# Nanobody design against a Micrococcaceae HEAT repeat protein

The starting design was a 124-residue nanobody (VHH) that could not be placed reliably on its target, a HEAT repeat domain-containing protein from Micrococcaceae. All structures, and all gains, losses and neutral effects, were computed rather than measured.

Target sequence: MDRHDWDVHLPEPHRPRPDAGPVPPAAVLAGLESEDWQVREAACRVAGGQGVTEAERALEGLLADPDPRVRSAAAHALGTVGRESAARVLHGLVMDPDSVLASAAEEALERIAERLGRPDLRPGTDY

Starting nanobody: QVQLVESGGGLVQAGDSLTLSCAASGRTSSVNIMGWFRQHPGKEREFVASIAWIGGITYYADSVKGRFTISRDDVKNMVYLQMNSLKPEDTAVYYCAAGRYPSRWDQAEFVDYWGQGTQVTVSS

Predicted structure:
Amino acid sequence: MDRHDWDVHLPEPHRPRPDAGPVPPAAVLAGLESEDWQVREAACRVAGGQGVTEAERALEGLLADPDPRVRSAAAHALGTVGRESAARVLHGLVMDPDSVLASAAEEALERIAERLGRPDLRPGTDY
Amino acid sequence: QVQLVESGGGLVQAGDSLTLSCAASGRTSSVNIMGWFRQHPGKEREFVASIAWIGGITYYADSVKGRFTISRDDVKNMVYLQMNSLKPEDTAVYYCAAGRYPSRWDQAEFVDYWGQGTQVTVSS
Repeated sequence: MDRHDWDVHLPEPHRPRPDAGPVPPAAVLAGLESEDWQVREAACRVAGGQGVTEAERALEGLLADPDPRVRSAAAHALGTVGRESAARVLHGLVMDPDSVLASAAEEALERIAERLGRPDLRPGTDY
Repeated sequence: QVQLVESGGGLVQAGDSLTLSCAASGRTSSVNIMGWFRQHPGKEREFVASIAWIGGITYYADSVKGRFTISRDDVKNMVYLQMNSLKPEDTAVYYCAAGRYPSRWDQAEFVDYWGQGTQVTVSS
């Protein structure tokens, strides 16, 4: 019947704790500039999940990230927070040889077009 | 439909610095990445450095990392390569390059537009 110091060991210590409040936009932006690709990827997911519209420009830049997982995470996040400038970049990526990025760009364009009421932004249009 | 014009090449001594410039004109809206490749005598073009059009993320070949810096002036549509601590092995024709695919930031086969090239010669 041992009592554990249950505050010392979390099952995945590099993951955010479930009861933390929203990540402030400034912290999301800092994470997008991290030298650690895992932090950059996580920051993309948070930006999309929390609707951090301030992150749009940084996310657009991460479409060129050296890590392919960061590239696809940035594309998915732009589906949530991206606007017409993001759609322009994503249209160039639907034919990208990285098929995961190309699929993410296609999905993001669908979401941007629907959110903005802009069917001319959908993939396959003459944008 | 994109035209790239390099300038700034020349003859320098080992240890010197040199800045290459590339002016881009035409329909640049499809360009997502720009950079520099170089060609040593008798060899294929090799990647030197590149910069993403949006966000400014930079990439460098290992052989130049820490010595070369790529940058961009959005207002002038210029890309620059600052080359410090030059070595004789940096002697090459340097080409400005532009392409659509940021996932292929270091692959010459995916470059859509090339400049004419500018000679850099570094003497001992």

Residues are numbered sequentially along each chain, not by an antibody scheme. Every change was made to the binder, building on the running best.

## Round 1: G55R + R100S

Gly55 in CDR2 and Arg100 in CDR3 had no assignable contacts. The pair of changes was predicted to be deleterious and was dropped. The binder's placement stayed uncertain, so contacts offered no explanation.

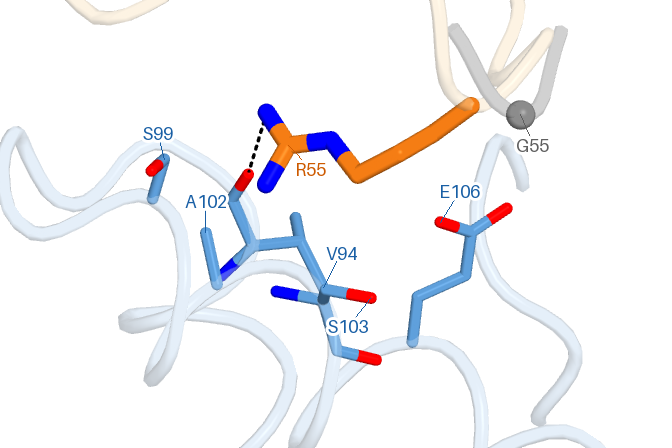
G55R near target Val94, Ser99 and Glu106, with the old binder laid onto the new pose (old side chain gray, new one orange, target residues blue). Throughout, dashed lines are the polar contacts of just the one model drawn; a bond that most other predictions lack is treated as absent in the text.

## Round 2: G55S + S103A

Gly55 gained a small polar side chain and CDR3 Ser103 lost its hydroxyl; neither had a known partner. Predicted binding was reduced, and the starting design was kept. Again no reliable pose emerged. Both rounds had replaced the flexible Gly55, but neither isolated its effect.

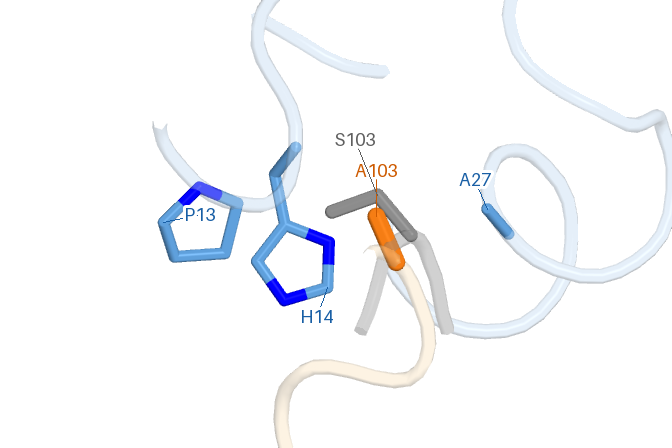
S103A near target Pro13, His14 and Ala27, with the old binder laid onto the new pose.

## Round 3: I54P + F110Y

Ile54 in CDR2 and Phe110 in CDR3 likewise lacked defined contacts. The predicted effect was positive, and the variant became the running best.

The binder now had a defined pose, with Pro54 against target Val89 and Tyr110 against target Pro97. Proline may have stiffened CDR2, and aromatic rings pack well against proline, although phenylalanine already offered such a ring. Neither change could be credited alone.

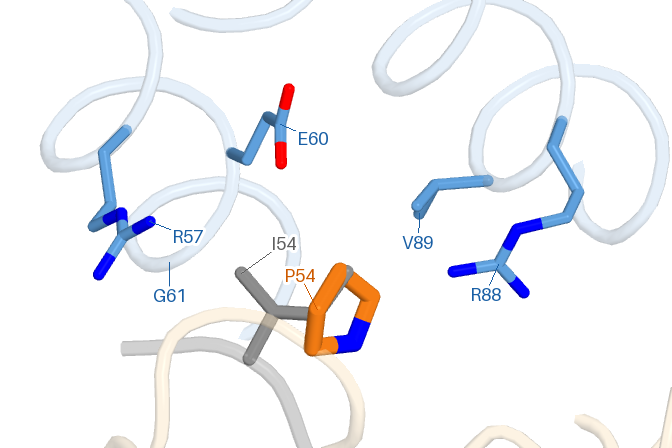
I54P with target Glu60, Gly61, Arg88 and Val89.

## Round 4: Y101D + R104S

In CDR3, Tyr101 lay along target loop residues Met95, Asp96 and Pro97, and Arg104 also rested on Pro97. The calculation strongly disfavored the pair, which was discarded. The pose became uncertain. Adding a negative charge and removing a positive one probably suited this loop poorly, given the target's Asp96 and Asp98.

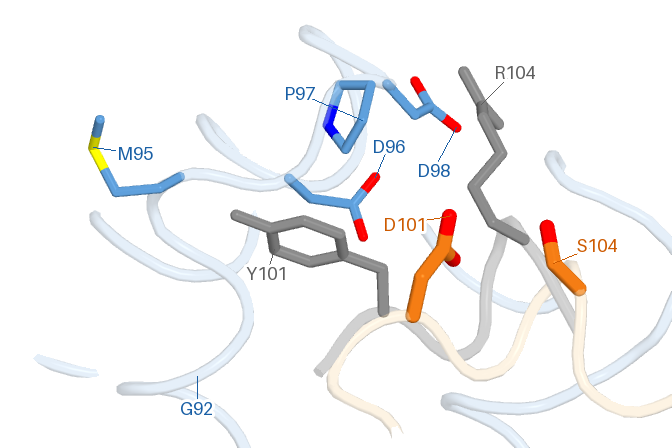
Y101D + R104S with target Met95, Asp96, Pro97 and Asp98.

## Round 5: A52T

Ala52 in CDR2 only grazed target Ala64. Threonine was predicted to be deleterious, so alanine stayed. The variant had no dependable placement; perhaps the branched side chain crowded the target helix as this binder was then arranged.

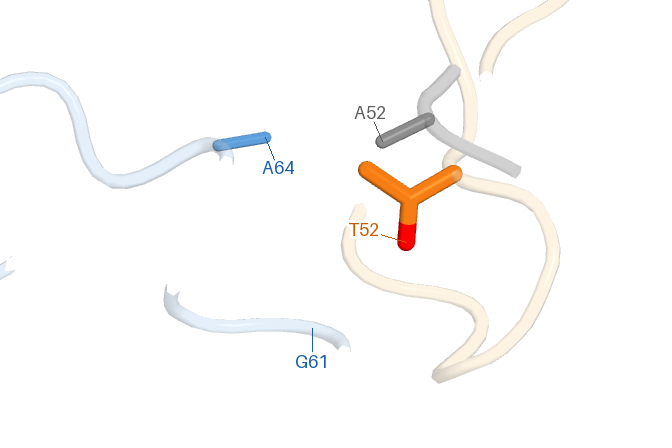
A52T with target Gly61 and Ala64.

## Round 6: Y101V

Tyr101, which spanned target Met95 to Pro97, became a smaller, branched valine. Predicted binding was greatly reduced, and the change was dropped. The defined pose was lost, suggesting that this version of the binder relied on the ring's broad contact.

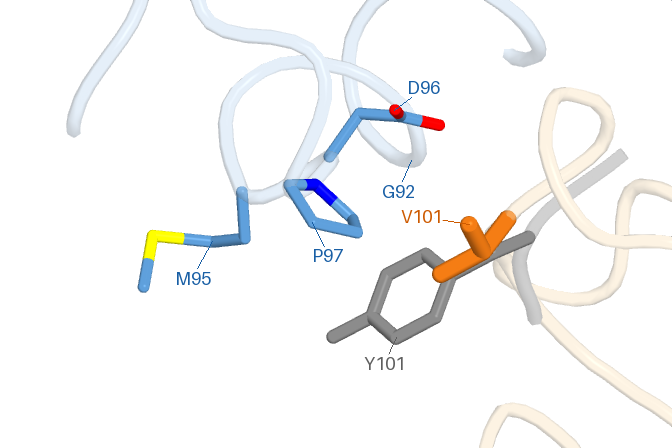
Y101V with target Gly92, Met95, Asp96 and Pro97.

## Round 7: N32D + R104Q

Asn32 in CDR1 lightly brushed target Gly92, while Arg104 leaned on target Pro97. The predicted effect was strongly negative, and neither change was kept. No new contacts could be assigned. As in round 4, the binder had become more negative near an acidic loop, a plausible but unisolated cause.

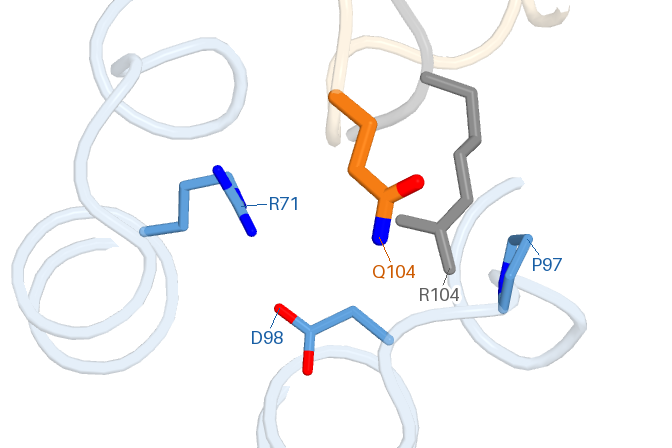
R104Q with target Arg71, Pro97 and Asp98.

## Round 8: Y101W + S103D

Tyr101 covered target Met95 to Pro97, and binder Ser103 hydrogen-bonded to target Asp96. The pair was predicted to be highly deleterious and was set aside. The pose was no longer reliable. Aspartate would put a repelling carboxylate in place of Asp96's hydrogen-bond partner, and tryptophan's bulk may have added to the cost.

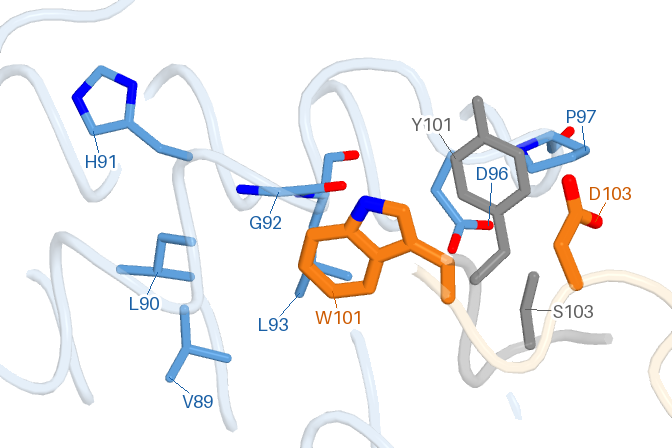
Y101W + S103D near target Gly92, Leu93, Asp96 and Pro97, with the variant laid onto the earlier design's pose.

## Round 9: Y59L + Y101V

Tyr59 in CDR2 hydrogen-bonded to the backbone of target Ala64 and touched target Pro66; Tyr101 lay along target Met95 to Pro97. Predicted binding was sharply reduced, and the running best stood. The variant could not be placed with confidence. Leucine's side chain cannot hydrogen-bond, but Y101V alone had already been very costly, leaving the share of Y59L unknown.

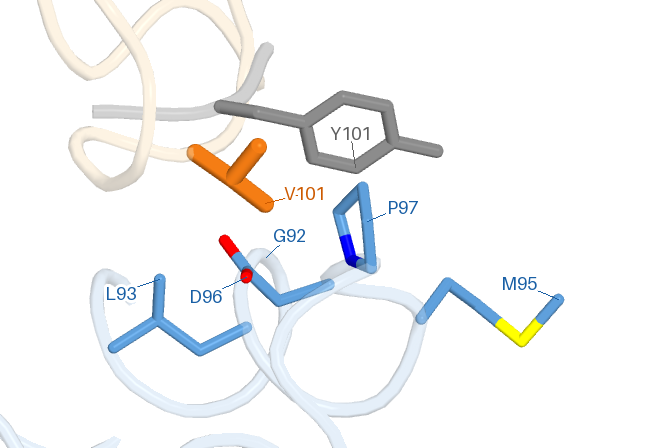
Y101V with target Leu93, Met95, Asp96 and Pro97.

## Round 10: R104F

Arg104, in contact with target Pro97, was exchanged for an uncharged aromatic residue. The calculation disfavored the change, and arginine was retained. The placement became unclear. Although phenylalanine can pack against proline, a polar side chain probably better suited the flanking target aspartates.

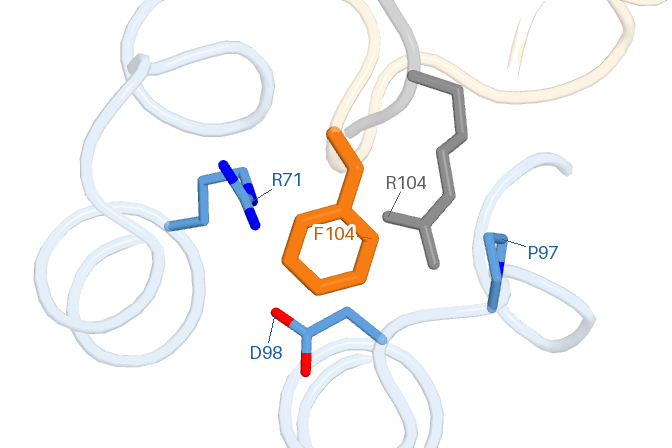
R104F with target Arg71, Pro97 and Asp98.

## Round 11: P54M + R104I

Pro54 rested on target Val89, and Arg104 on target Pro97. The predicted effect was negative, and both changes were dropped. No trustworthy pose remained. Methionine may have loosened CDR2, while isoleucine put another nonpolar group beside the acidic loop.

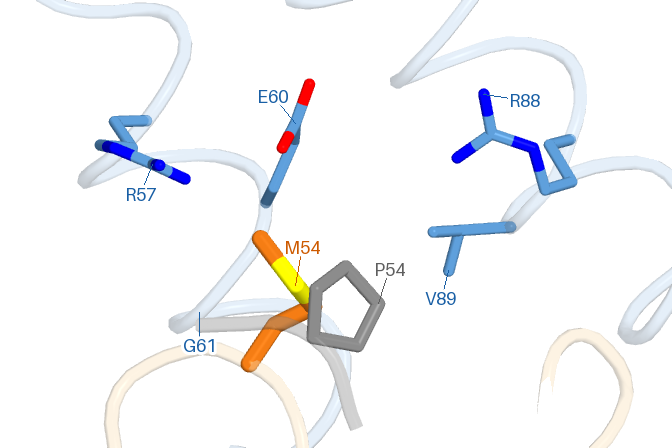
P54M with target Glu60, Gly61, Arg88 and Val89.

## Round 12: P102I

Pro102 in CDR3 sat against target helix residues Ala64 and Leu93. Isoleucine was predicted to be beneficial and was carried forward.

Ile102 kept both contacts, and it and binder Ser103 each gained a backbone hydrogen bond to target Asp96. Proline has no backbone NH, so replacing it probably supplied a donor and let the loop adjust, while preserving hydrophobic packing.

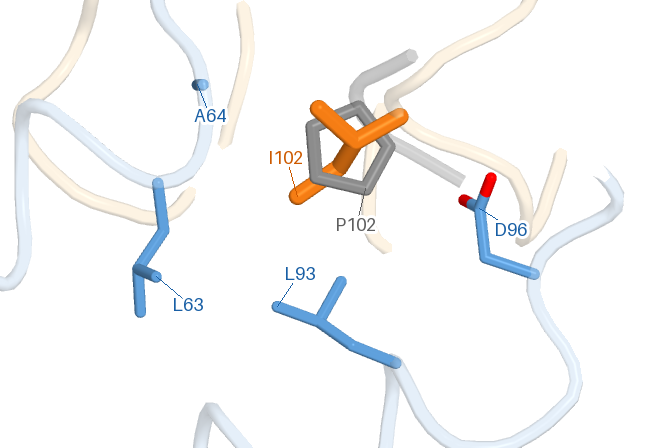
P102I with target Leu63, Ala64, Leu93 and Asp96.

## Round 13: W53L + Y101V

Trp53 in CDR2 had no consistent target contact, and Tyr101 still lay across target Met95 to Pro97. Predicted binding was improved, and both changes entered the running best.

Leu53 also lacked a steady partner. Val101 touched target Asp96 and Pro97 but not Met95, and binder Arg100 newly met target Gly92. Valine had been strongly disfavored in round 6, so context mattered. The hydrogen bonds gained with Ile102 may have made the ring dispensable, or W53L may have compensated.

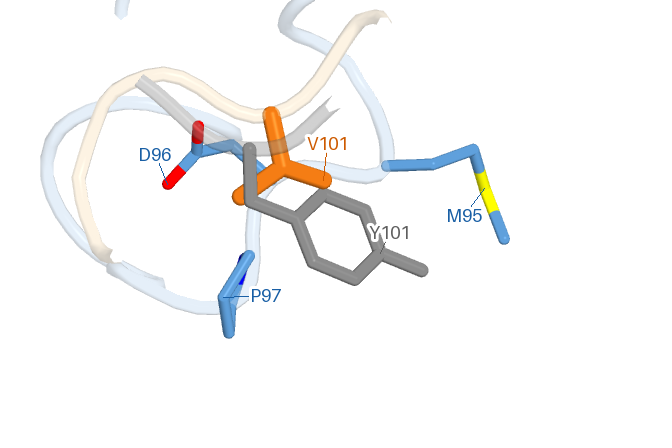
Y101V with target Met95, Asp96 and Pro97.

## Round 14: I102T + R104S

Ile102 contacted target Ala64 and Leu93 and bonded through its backbone to target Asp96; Arg104 lay on target Pro97. The pair was predicted to be roughly neutral and was not adopted.

Thr102 hydrogen-bonded to Asp96, and Ser104 only skimmed Pro97. The pose shifted: binder Pro54 left target Val89, and binder Ile57 left target Ala64. Binder Ala52 met target Gly61, while Tyr59 moved its hydrogen bond to that glycine's backbone and packed against Ala64. The new contacts apparently offset those lost.

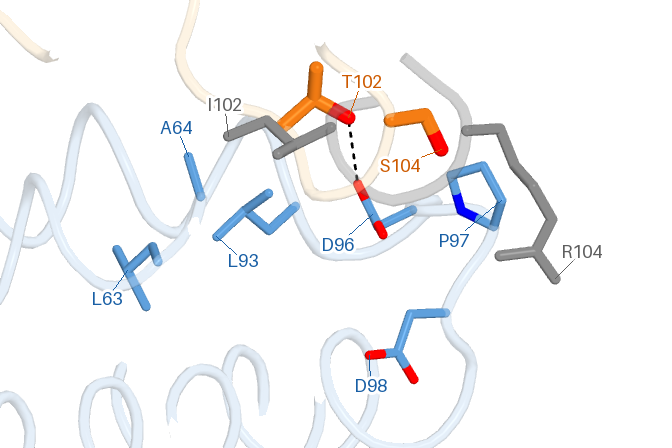
I102T + R104S with target Ala64, Leu93, Asp96 and Pro97.

## Round 15: N32G + V101Y

Asn32 by now hydrogen-bonded to the backbone of target Val89, and Val101 touched target Asp96 and Pro97. The calculation heavily disfavored the pair, which was discarded. The binder lost its defined placement. Since tyrosine had served in earlier designs, removing the Asn32 bond was a plausible cause, though the ring might no longer have fitted.

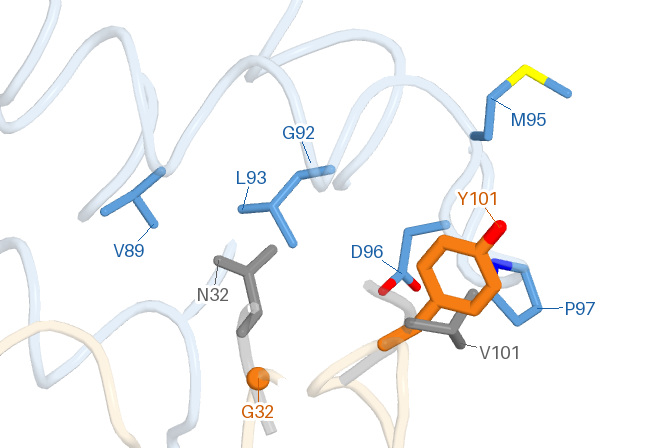
N32G + V101Y with target Val89, Gly92, Asp96 and Pro97.

## Round 16: I33F + A52T

Ile33 in CDR1 made no persistent target contact, and Ala52 just reached target Ala64. Predicted binding was greatly improved, making this variant the running best.

Phe33 had no steady partner either, and Thr52 only brushed target Gly61 and Ala64. The pose shifted, however: binder Ile57 moved from target Ala64 to Gly61 and Leu62, and binder Tyr59 settled against Ala64. Binder Pro54 and Val101 lost their contacts with target Val89 and Pro97, respectively. The changed residues' own contacts did not explain the gain. A52T alone had been disfavored in round 5, so it may have reshaped the binding surface together with Phe33 or the intervening changes.

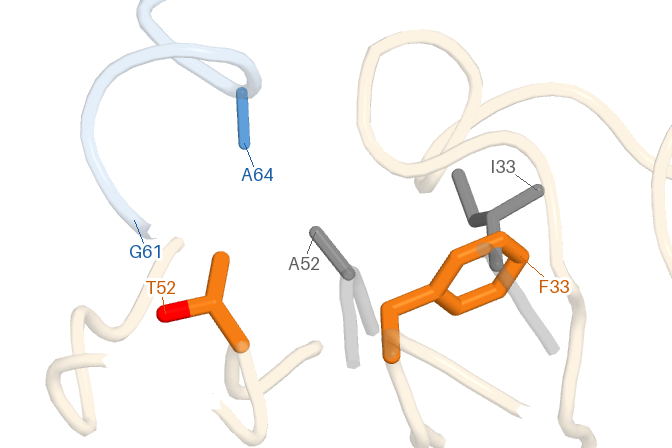
I33F + A52T with target Gly61 and Ala64.

## The overall best design

The round 16 design, carrying I33F + A52T + W53L + I54P + Y101V + P102I + F110Y, was the overall best. Its predicted binding was far better than the starting design's, and its interface was modelled with confidence.

Final nanobody: QVQLVESGGGLVQAGDSLTLSCAASGRTSSVNFMGWFRQHPGKEREFVASITLPGGITYYADSVKGRFTISRDDVKNMVYLQMNSLKPEDTAVYYCAAGRVISRWDQAEYVDYWGQGTQVTVSS

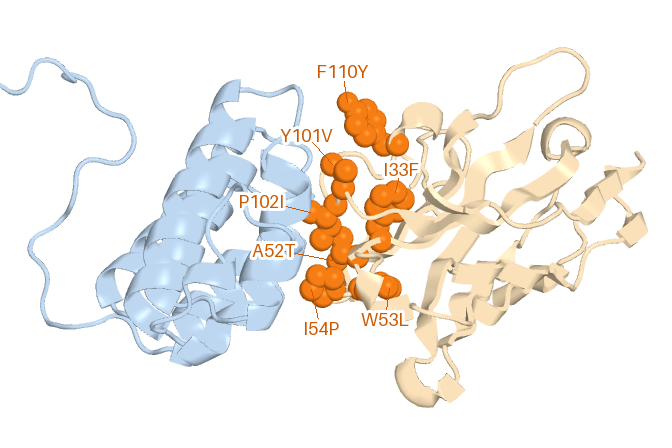
The final complex, with the target pale blue, the binder pale orange and side chains that differ from the start as orange spheres.

## What this target wants from a binder

The predictions favored packing against the target's helices, combined with polar contacts to its acidic loop. In CDR3, hydrophobic Ile102 lay against target Leu63, Val89 and Leu93. The hydroxyl-bearing Ser103 hydrogen-bonded to target Asp96, and positively charged Arg104 formed a salt bridge with it. Arg104 and aromatic Tyr110 both met target Pro97, while Arg100 rested on target His91 and Gly92.

Two binder aromatics held target Ala64: Trp105, which also hydrogen-bonded to its backbone, and Tyr59, which also touched target Pro66. Nonpolar Pro54 and Ile57 covered target Glu60 to Leu62, and binder Asn32 met target Val89. Ile57 and Trp105 were never varied.

The calculations disfavored variants with aspartate at binder positions 32, 101 or 103, or with Gly55 or Asn32 replaced, though all of these came in pairs of changes. They also disfavored nonpolar residues at 104 and preferred isoleucine to proline at 102. Val101 and Thr52 were each disfavored alone yet belonged to later favored pairs, so the predictions supported retrying a change once its surroundings had altered.